Engineer: The target is PTS Man IIA from Lactobacillus.

Target sequence: MKQIVIISHKTLARGMAETVKFFAGNIENIHYLCAYEDGKNEFPIRELTKLINSFNEQDQVFLLTDLLGGSVNQNCSQLIKRKNINVITGVNLALVLSITLDPSNQLKKQKIQELIAQAKNQIVYMNDYESGNESDDE

Starting minibinder: SDPRVETTFKLFKRVVEVRKKGGFNPEAVRIMLESFKNVASLKGSEEDLKKIEEAKKLFEDYLESQ

This is the structural model for those sequences.
Amino acid sequence: MKQIVIISHKTLARGMAETVKFFAGNIENIHYLCAYEDGKNEFPIRELTKLINSFNEQDQVFLLTDLLGGSVNQNCSQLIKRKNINVITGVNLALVLSITLDPSNQLKKQKIQELIAQAKNQIVYMNDYESGNESDDE
Amino acid sequence: SDPRVETTFKLFKRVVEVRKKGGFNPEAVRIMLESFKNVASLKGSEEDLKKIEEAKKLFEDYLESQ
Repeated sequence: MKQIVIISHKTLARGMAETVKFFAGNIENIHYLCAYEDGKNEFPIRELTKLINSFNEQDQVFLLTDLLGGSVNQNCSQLIKRKNINVITGVNLALVLSITLDPSNQLKKQKIQELIAQAKNQIVYMNDYESGNESDDE
Repeated sequence: SDPRVETTFKLFKRVVEVRKKGGFNPEAVRIMLESFKNVASLKGSEEDLKKIEEAKKLFEDYLESQ
């Protein structure tokens, strides 16, 4: 089974998890941690580790973080040494949906890279994207 | 075809599949249909535009499955 853990500065992870559940339904393999809420200044490494250790040994774990190089990403990246841990940062809704909704129990590295590329193409400057409104312009 | 059309179609189909098995939510499925349909209408090839009819049928089948 894939286990998806969204971790963020503040409430971003909760909002993203709730939005994914709106589309995907009540699924048991989506989790979130909102770091630094309510004046807290410590990354919740013990809570994260406890959650990961509660998963089945065979589960593939995705740690999906917000800011590349931020403290959430850096703390999660310490776990890359574990063979079942996959860390991806700078995530958007399309990426989280694509990983969550893929029917496979395991994603190989090449597939993970394909999903990242597909998610990147969902960030669009809509002012240039509109095709029906550009008929006679340069 | 435009990769963005392909991605939105795939996401729509995935949502239909999971929502058939987990709790009826035609609003969530309809939103994904509209996302795909709008992207395909703006950037889709003729082949992609034909997928709009497939997507509408999948949505109708979803509504009838409940």

Analyst: All structures and binding effects here are computed, not measured.

Engineer: True or false: the R19K, N25E variant is predicted to bind less tightly than the starting design.

Analyst: True. In the starting binder, Arg19 on helix 1 hydrogen-bonds to the backbone of target Phe22 and packs against target Gly25, while loop residue Asn25 only grazes Phe22. The variant has no reliable pose, so the cause is unclear. The starting design stays.

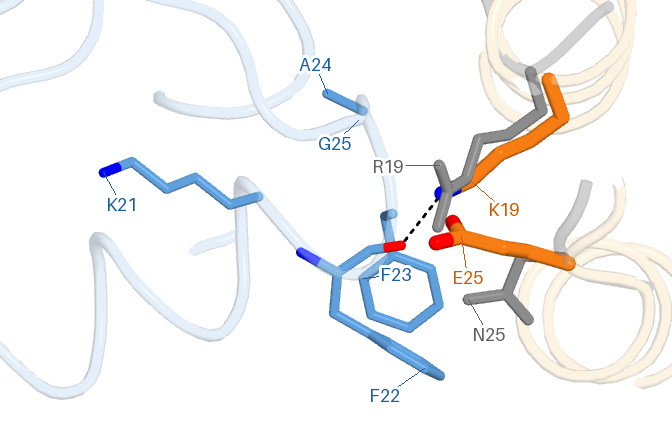
R19K and N25E near target Phe22 and Gly25, with old side chains gray, new ones orange and target residues blue. Throughout, dashed lines are the polar contacts of just the one model drawn; the text goes by what most predictions agree on, which may be fewer bonds.

Engineer: How is predicted binding affected by L11P with R19K?

Analyst: Very negatively, and no dependable pose emerges. Besides changing Arg19, this removes the binder's Leu11, which rests against target Leu97. Proline may also disrupt helix 1.

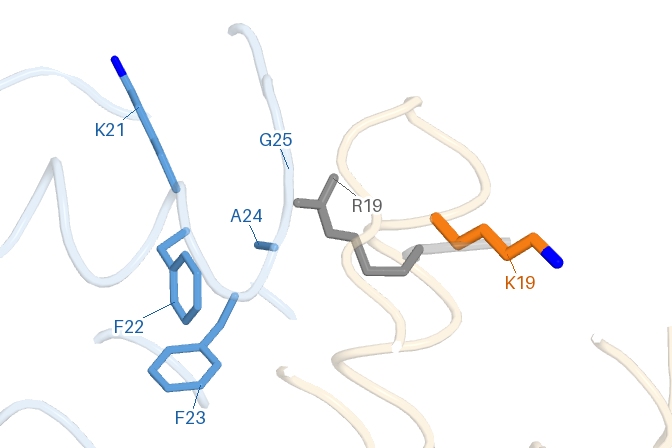
R19K near target Phe22 and Gly25, overlaid on the earlier pose.

Engineer: Tell me if R19Q with K43I compromises binding.

Analyst: Yes, predicted binding suffers. The binder's Arg19 and loop residue Lys43 hydrogen-bond to the backbones of target Phe22 and Tyr129, respectively. Isoleucine's side chain cannot do that, but with the pose uncertain, neither swap can be singled out.

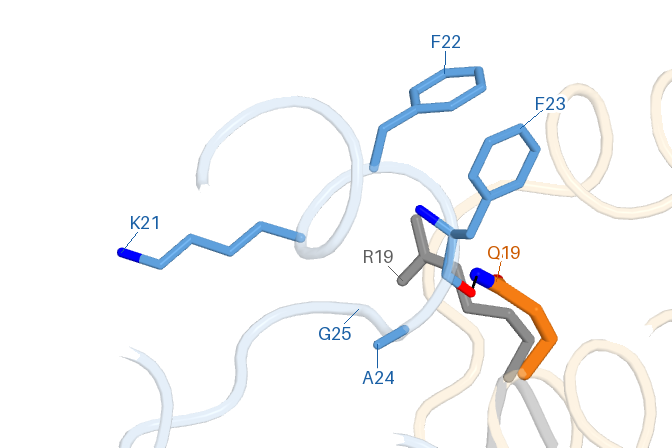
R19Q near target Phe22 and Gly25.

Engineer: Choose one label for L42R with K43S: beneficial, detrimental or neutral.

Analyst: Beneficial, as modelled. On helix 2, Arg42 keeps leucine's packing against target Tyr129 and Glu130 and adds a hydrogen bond to Tyr129's backbone, while Ser43 lets go. Arginine seems to do both old jobs, having a long stem and a polar tip. Both swaps carry forward.

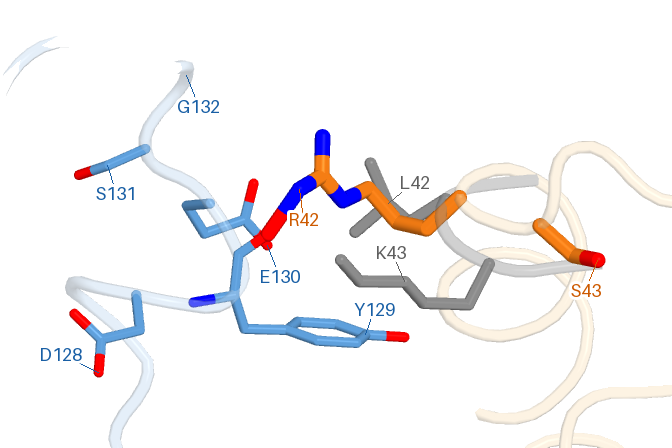
L42R and K43S beside target Tyr129 and Glu130.

Engineer: True or false: adding R14Q and G22N weakens predicted binding.

Analyst: False; it strengthens it, and both are kept. On helix 1, Gln14 still touches target Leu101 but loses Pro103. In the binder's loop, Gly22 hardly reaches the target, whereas Asn22 hydrogen-bonds to Ala24's backbone and packs on Gly25. Binder Lys10 also no longer sits near the like-charged target Lys111. Either change could help.

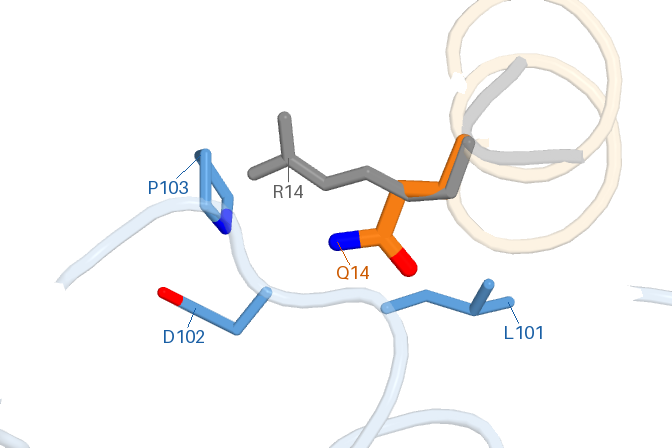
R14Q near target Leu101 and Pro103.

Engineer: How do R19K and N25E affect binding on this new background?

Analyst: Very negatively, in the prediction. By now binder Arg19 bonds to the backbones of target Phe22 and Phe23 and packs on Ala24 and Gly25. Lysine keeps only the Phe22 bond, and binder Glu25 merely brushes that residue. Binder Asn22 also loses its hold, suggesting that this whole patch loosens.

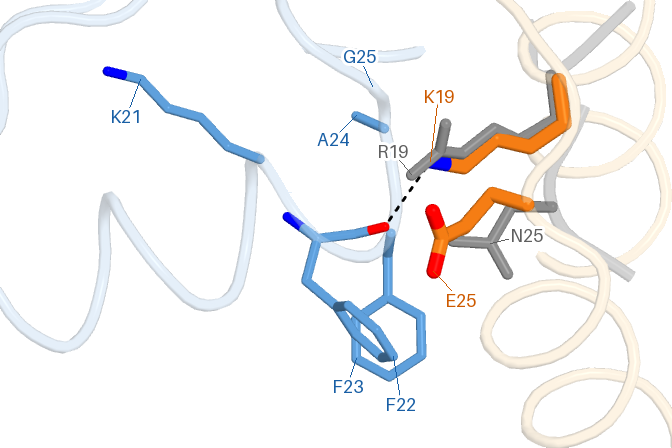
R19K and N25E beside target Phe22 through Gly25.

Engineer: Tell me if L11E with A28D compromises binding.

Analyst: Yes, severely, by prediction. Binder Leu11 lies against target Leu97 and Ser98, and Ala28 on helix 2 against target Phe22 and Phe23. No trustworthy pose results, but burying acids against these largely greasy surfaces is probably costly.

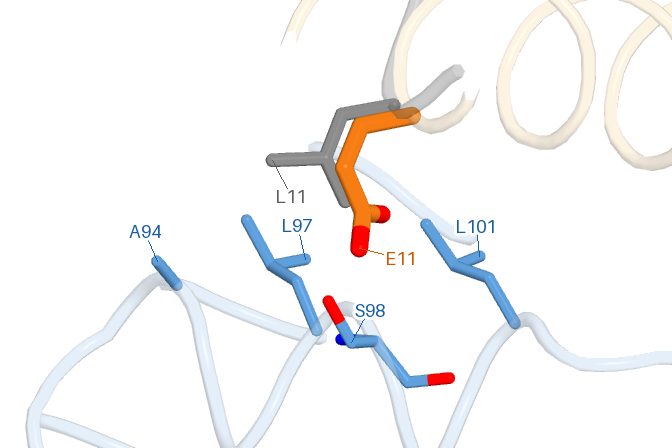
L11E near target Leu97 and Ser98, overlaid on the earlier pose.

Engineer: Choose a label for K10R with L49K.

Analyst: Beneficial, computationally, so both stay. On helix 1, Lys10 hydrogen-bonds to target Gln118, and arginine's branched tip reaches Ser98 as well. That is the likelier explanation, since position 49 on helix 3 has no stable contact either way.

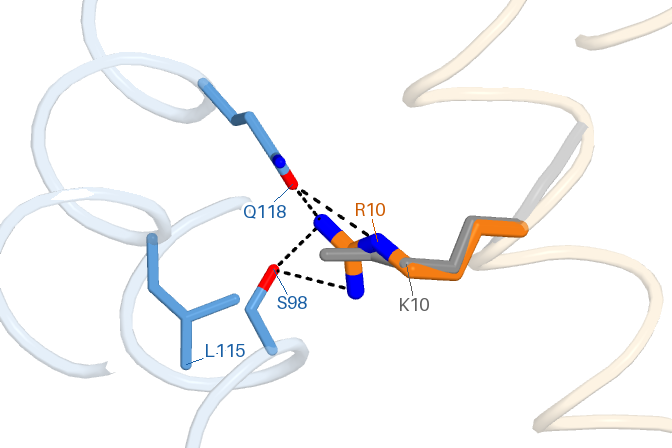
K10R with target Ser98 and Gln118.

Engineer: True or false: R10Q with A28V binds less tightly than the best design so far.

Analyst: True, as predicted. Binder Gln10 loses the bonds to target Ser98 and Gln118. Val28 still meets target Phe22 and Phe23, but binder Val15 and Glu27 lose their packing there, perhaps because valine's bulk pushes them away.

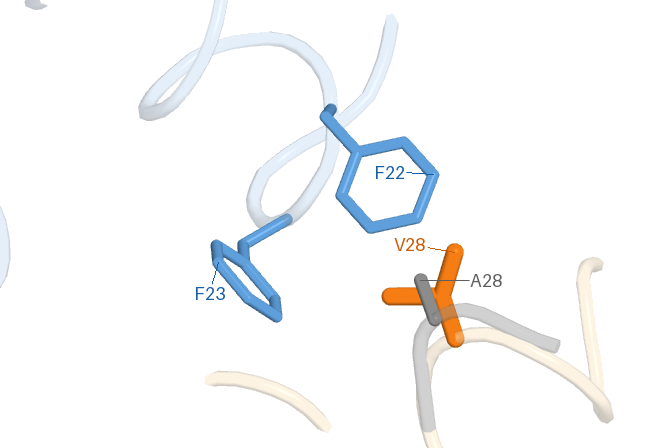
A28V against target Phe22 and Phe23.

Engineer: How is binding affected by R4E, R10L and A28V together?

Analyst: Predicted binding drops sharply. On helix 1, Glu4 keeps arginine's packing on target Asn121 and Tyr129, and its backbone bonds to Gln122. But binder Leu10 only skims target Gln118, and Val28 comes with the same packing losses as before. The charge reversal might add to the damage.

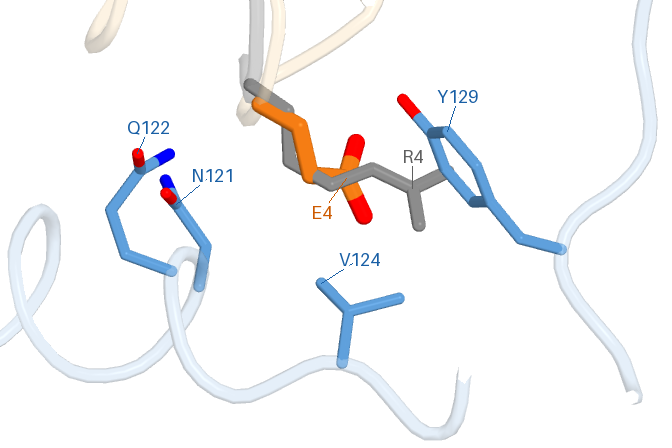
R4E near target Asn121, Gln122 and Tyr129.

Engineer: Tell me if I31T, L33A and S45T compromise binding.

Analyst: No, predicted binding is about the same, so they aren't adopted. On helix 2, the smaller Thr31 keeps target Phe23 but loses Phe22. Binder positions 33 and 45 make no lasting contact. A new bond from binder Thr8 to target Gln122 may compensate.

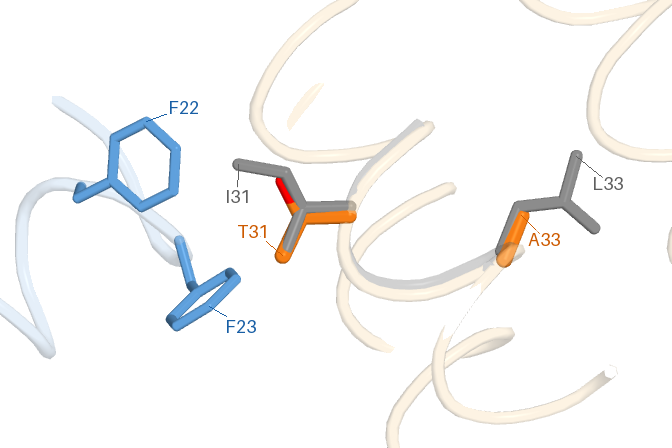
I31T and L33A, with target Phe22 and Phe23.

Engineer: Which label fits R19P with R42H?

Analyst: Detrimental, in the model. Binder Pro19 loses arginine's contacts with target Phe22, Ala24 and Gly25, and may distort its helix. His42 packs on target Tyr129 and Glu130 but lacks the backbone bond. Binder Asn22 also loses its bond to target Ala24.

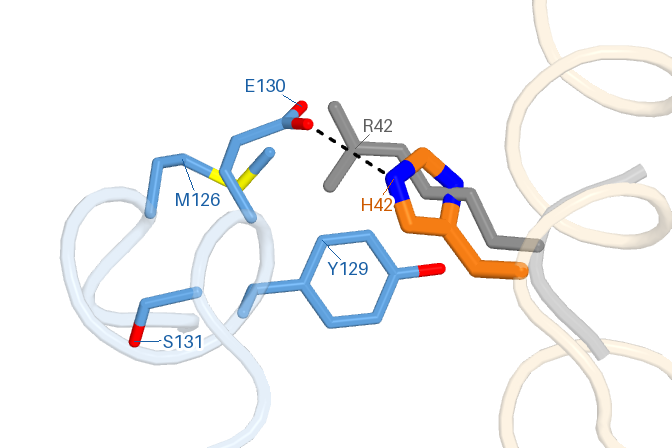
R42H beside target Tyr129 and Glu130.

Engineer: True or false: R4L with Q14N lowers predicted affinity.

Analyst: True. Binder Leu4 keeps target Asn121 but loses Tyr129, while Asn14 still touches target Leu101. Binder Val15 also slips off target Phe23. The shorter side chains may seat helix 1 less well.

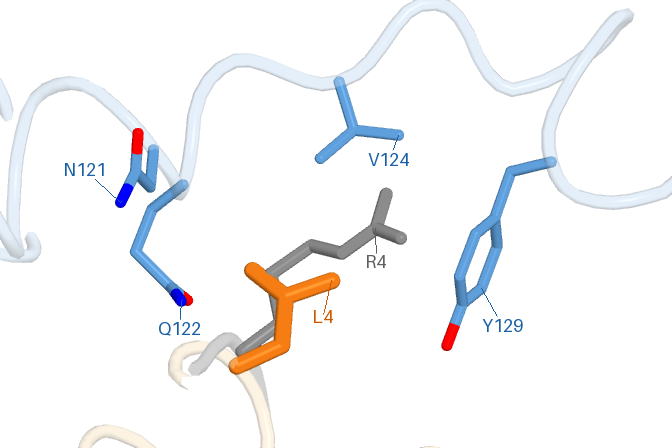
R4L near target Asn121 and Tyr129.

Engineer: How is binding affected by T7K with N22S?

Analyst: It is predicted to be far weaker. On helix 1, Lys7 keeps threonine's packing and gains bonds to target Ser98 and Gln118. However, binder Arg10 loses Ser98 and Arg4 loses its packing, so lysine may displace its neighbours. Binder Ser22 keeps the bond to target Ala24 but loses contact with Asn26.

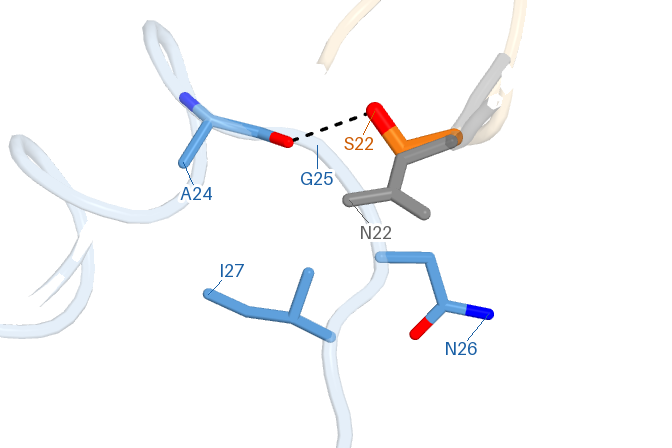
N22S beside target Ala24, Gly25 and Asn26.

Engineer: Tell me if V18A with R19Q compromises binding.

Analyst: No, modelled binding is roughly unchanged, and the best design so far stands. On helix 1, Ala18 keeps target Ala24 but loses Leu101. Gln19 gives up arginine's packing yet bonds to the backbones of target Phe22 and Phe23, so arginine seems replaceable here.

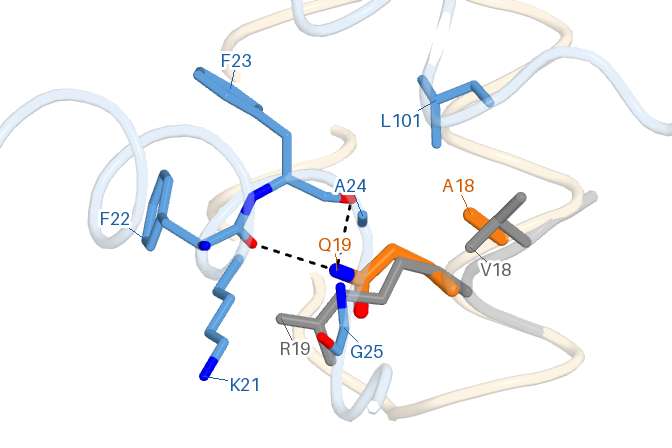
V18A and R19Q near target Phe22, Phe23, Ala24 and Leu101.

Engineer: Choose a label for D2N, V18A and Y62F.

Analyst: Beneficial, by prediction, and all are kept. Near the binder's N-terminus, Asp2 has no steady contact, but Asn2 packs on target Glu134 and bonds through its backbone to Asp136. Removing a negative charge plausibly suits this acidic tail. Binder Ala18 again loses target Leu101 while Asn22 gains Ile27. Position 62 on helix 3 makes no stable contact.

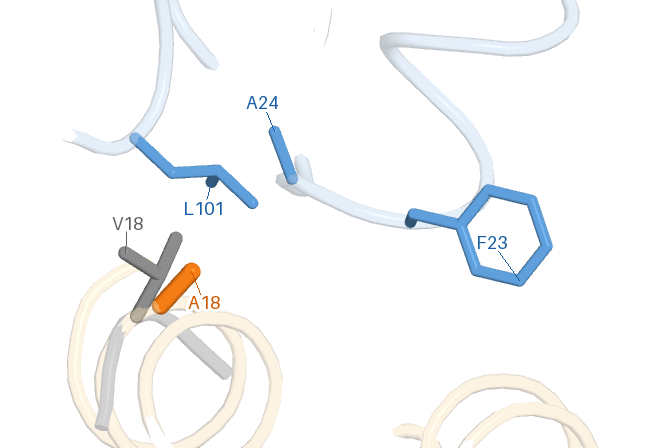
V18A near target Ala24 and Leu101.

Engineer: True or false: R4S, N22F and S45N weaken predicted binding.

Analyst: True. Binder Arg4 now forms a salt bridge with target Glu134 and packs on Val124; serine loses both, keeping only the bond to Asn121's backbone. Binder Phe22 retains asparagine's packing but not its bond to target Ala24. Binder position 45 remains unengaged.

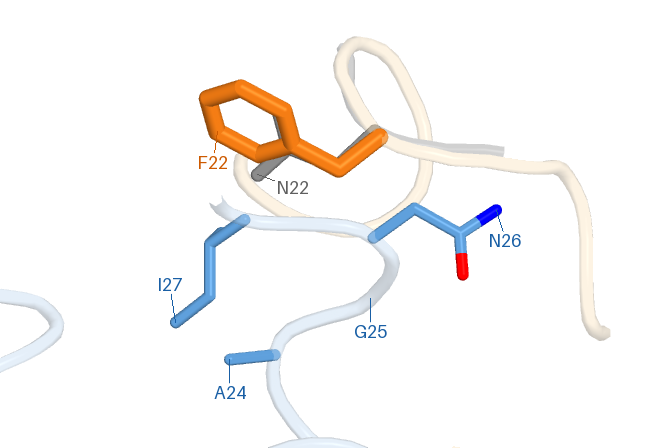
N22F beside target Ala24 through Ile27.

Engineer: Which design is best overall?

Analyst: The one carrying D2N, K10R, R14Q, V18A, G22N, L42R, K43S, L49K and Y62F. It is predicted to bind far better than the start, with a confidently modelled interface.

Final sequence: SNPRVETTFRLFKQVVEARKKNGFNPEAVRIMLESFKNVASRSGSEEDKKKIEEAKKLFEDFLESQ

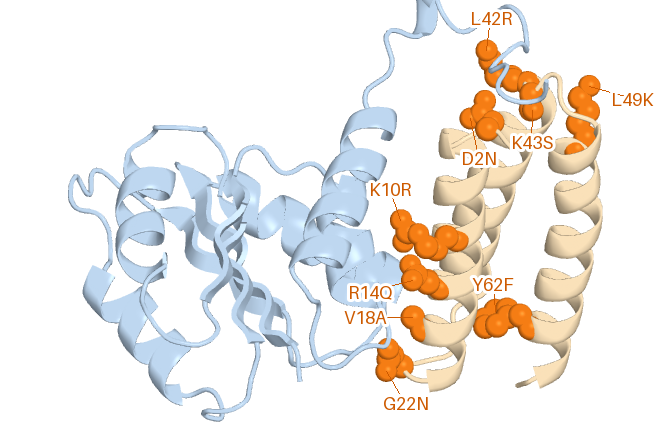
The final complex, with the target pale blue, the binder pale orange and changed side chains as orange spheres.

Engineer: What does this target want from a binder?

Analyst: The predictions favor a nonpolar core: binder Leu11 against target Leu97, and Val15, Ala28, Ile31 and Met32 around target Phe22 and Phe23. Position 28 seems best kept small, while 18 tolerates alanine.

Around that core, they favor hydrogen bonders: binder Arg10 for target Ser98 and Gln118, Asn22 for the Ala24 backbone, and Arg42 for the Tyr129 backbone. The target's acidic tail appears to suit a neutral Asn2 and a positive Arg4. Binder position 19 accepts arginine or, alongside Ala18, glutamine.

They disfavor acids in the core, prolines in helix 1, lysine at 7 or 19, and replacing Arg4, Arg10 or Asn22. Since the swaps come in groups, each individual preference remains an inference.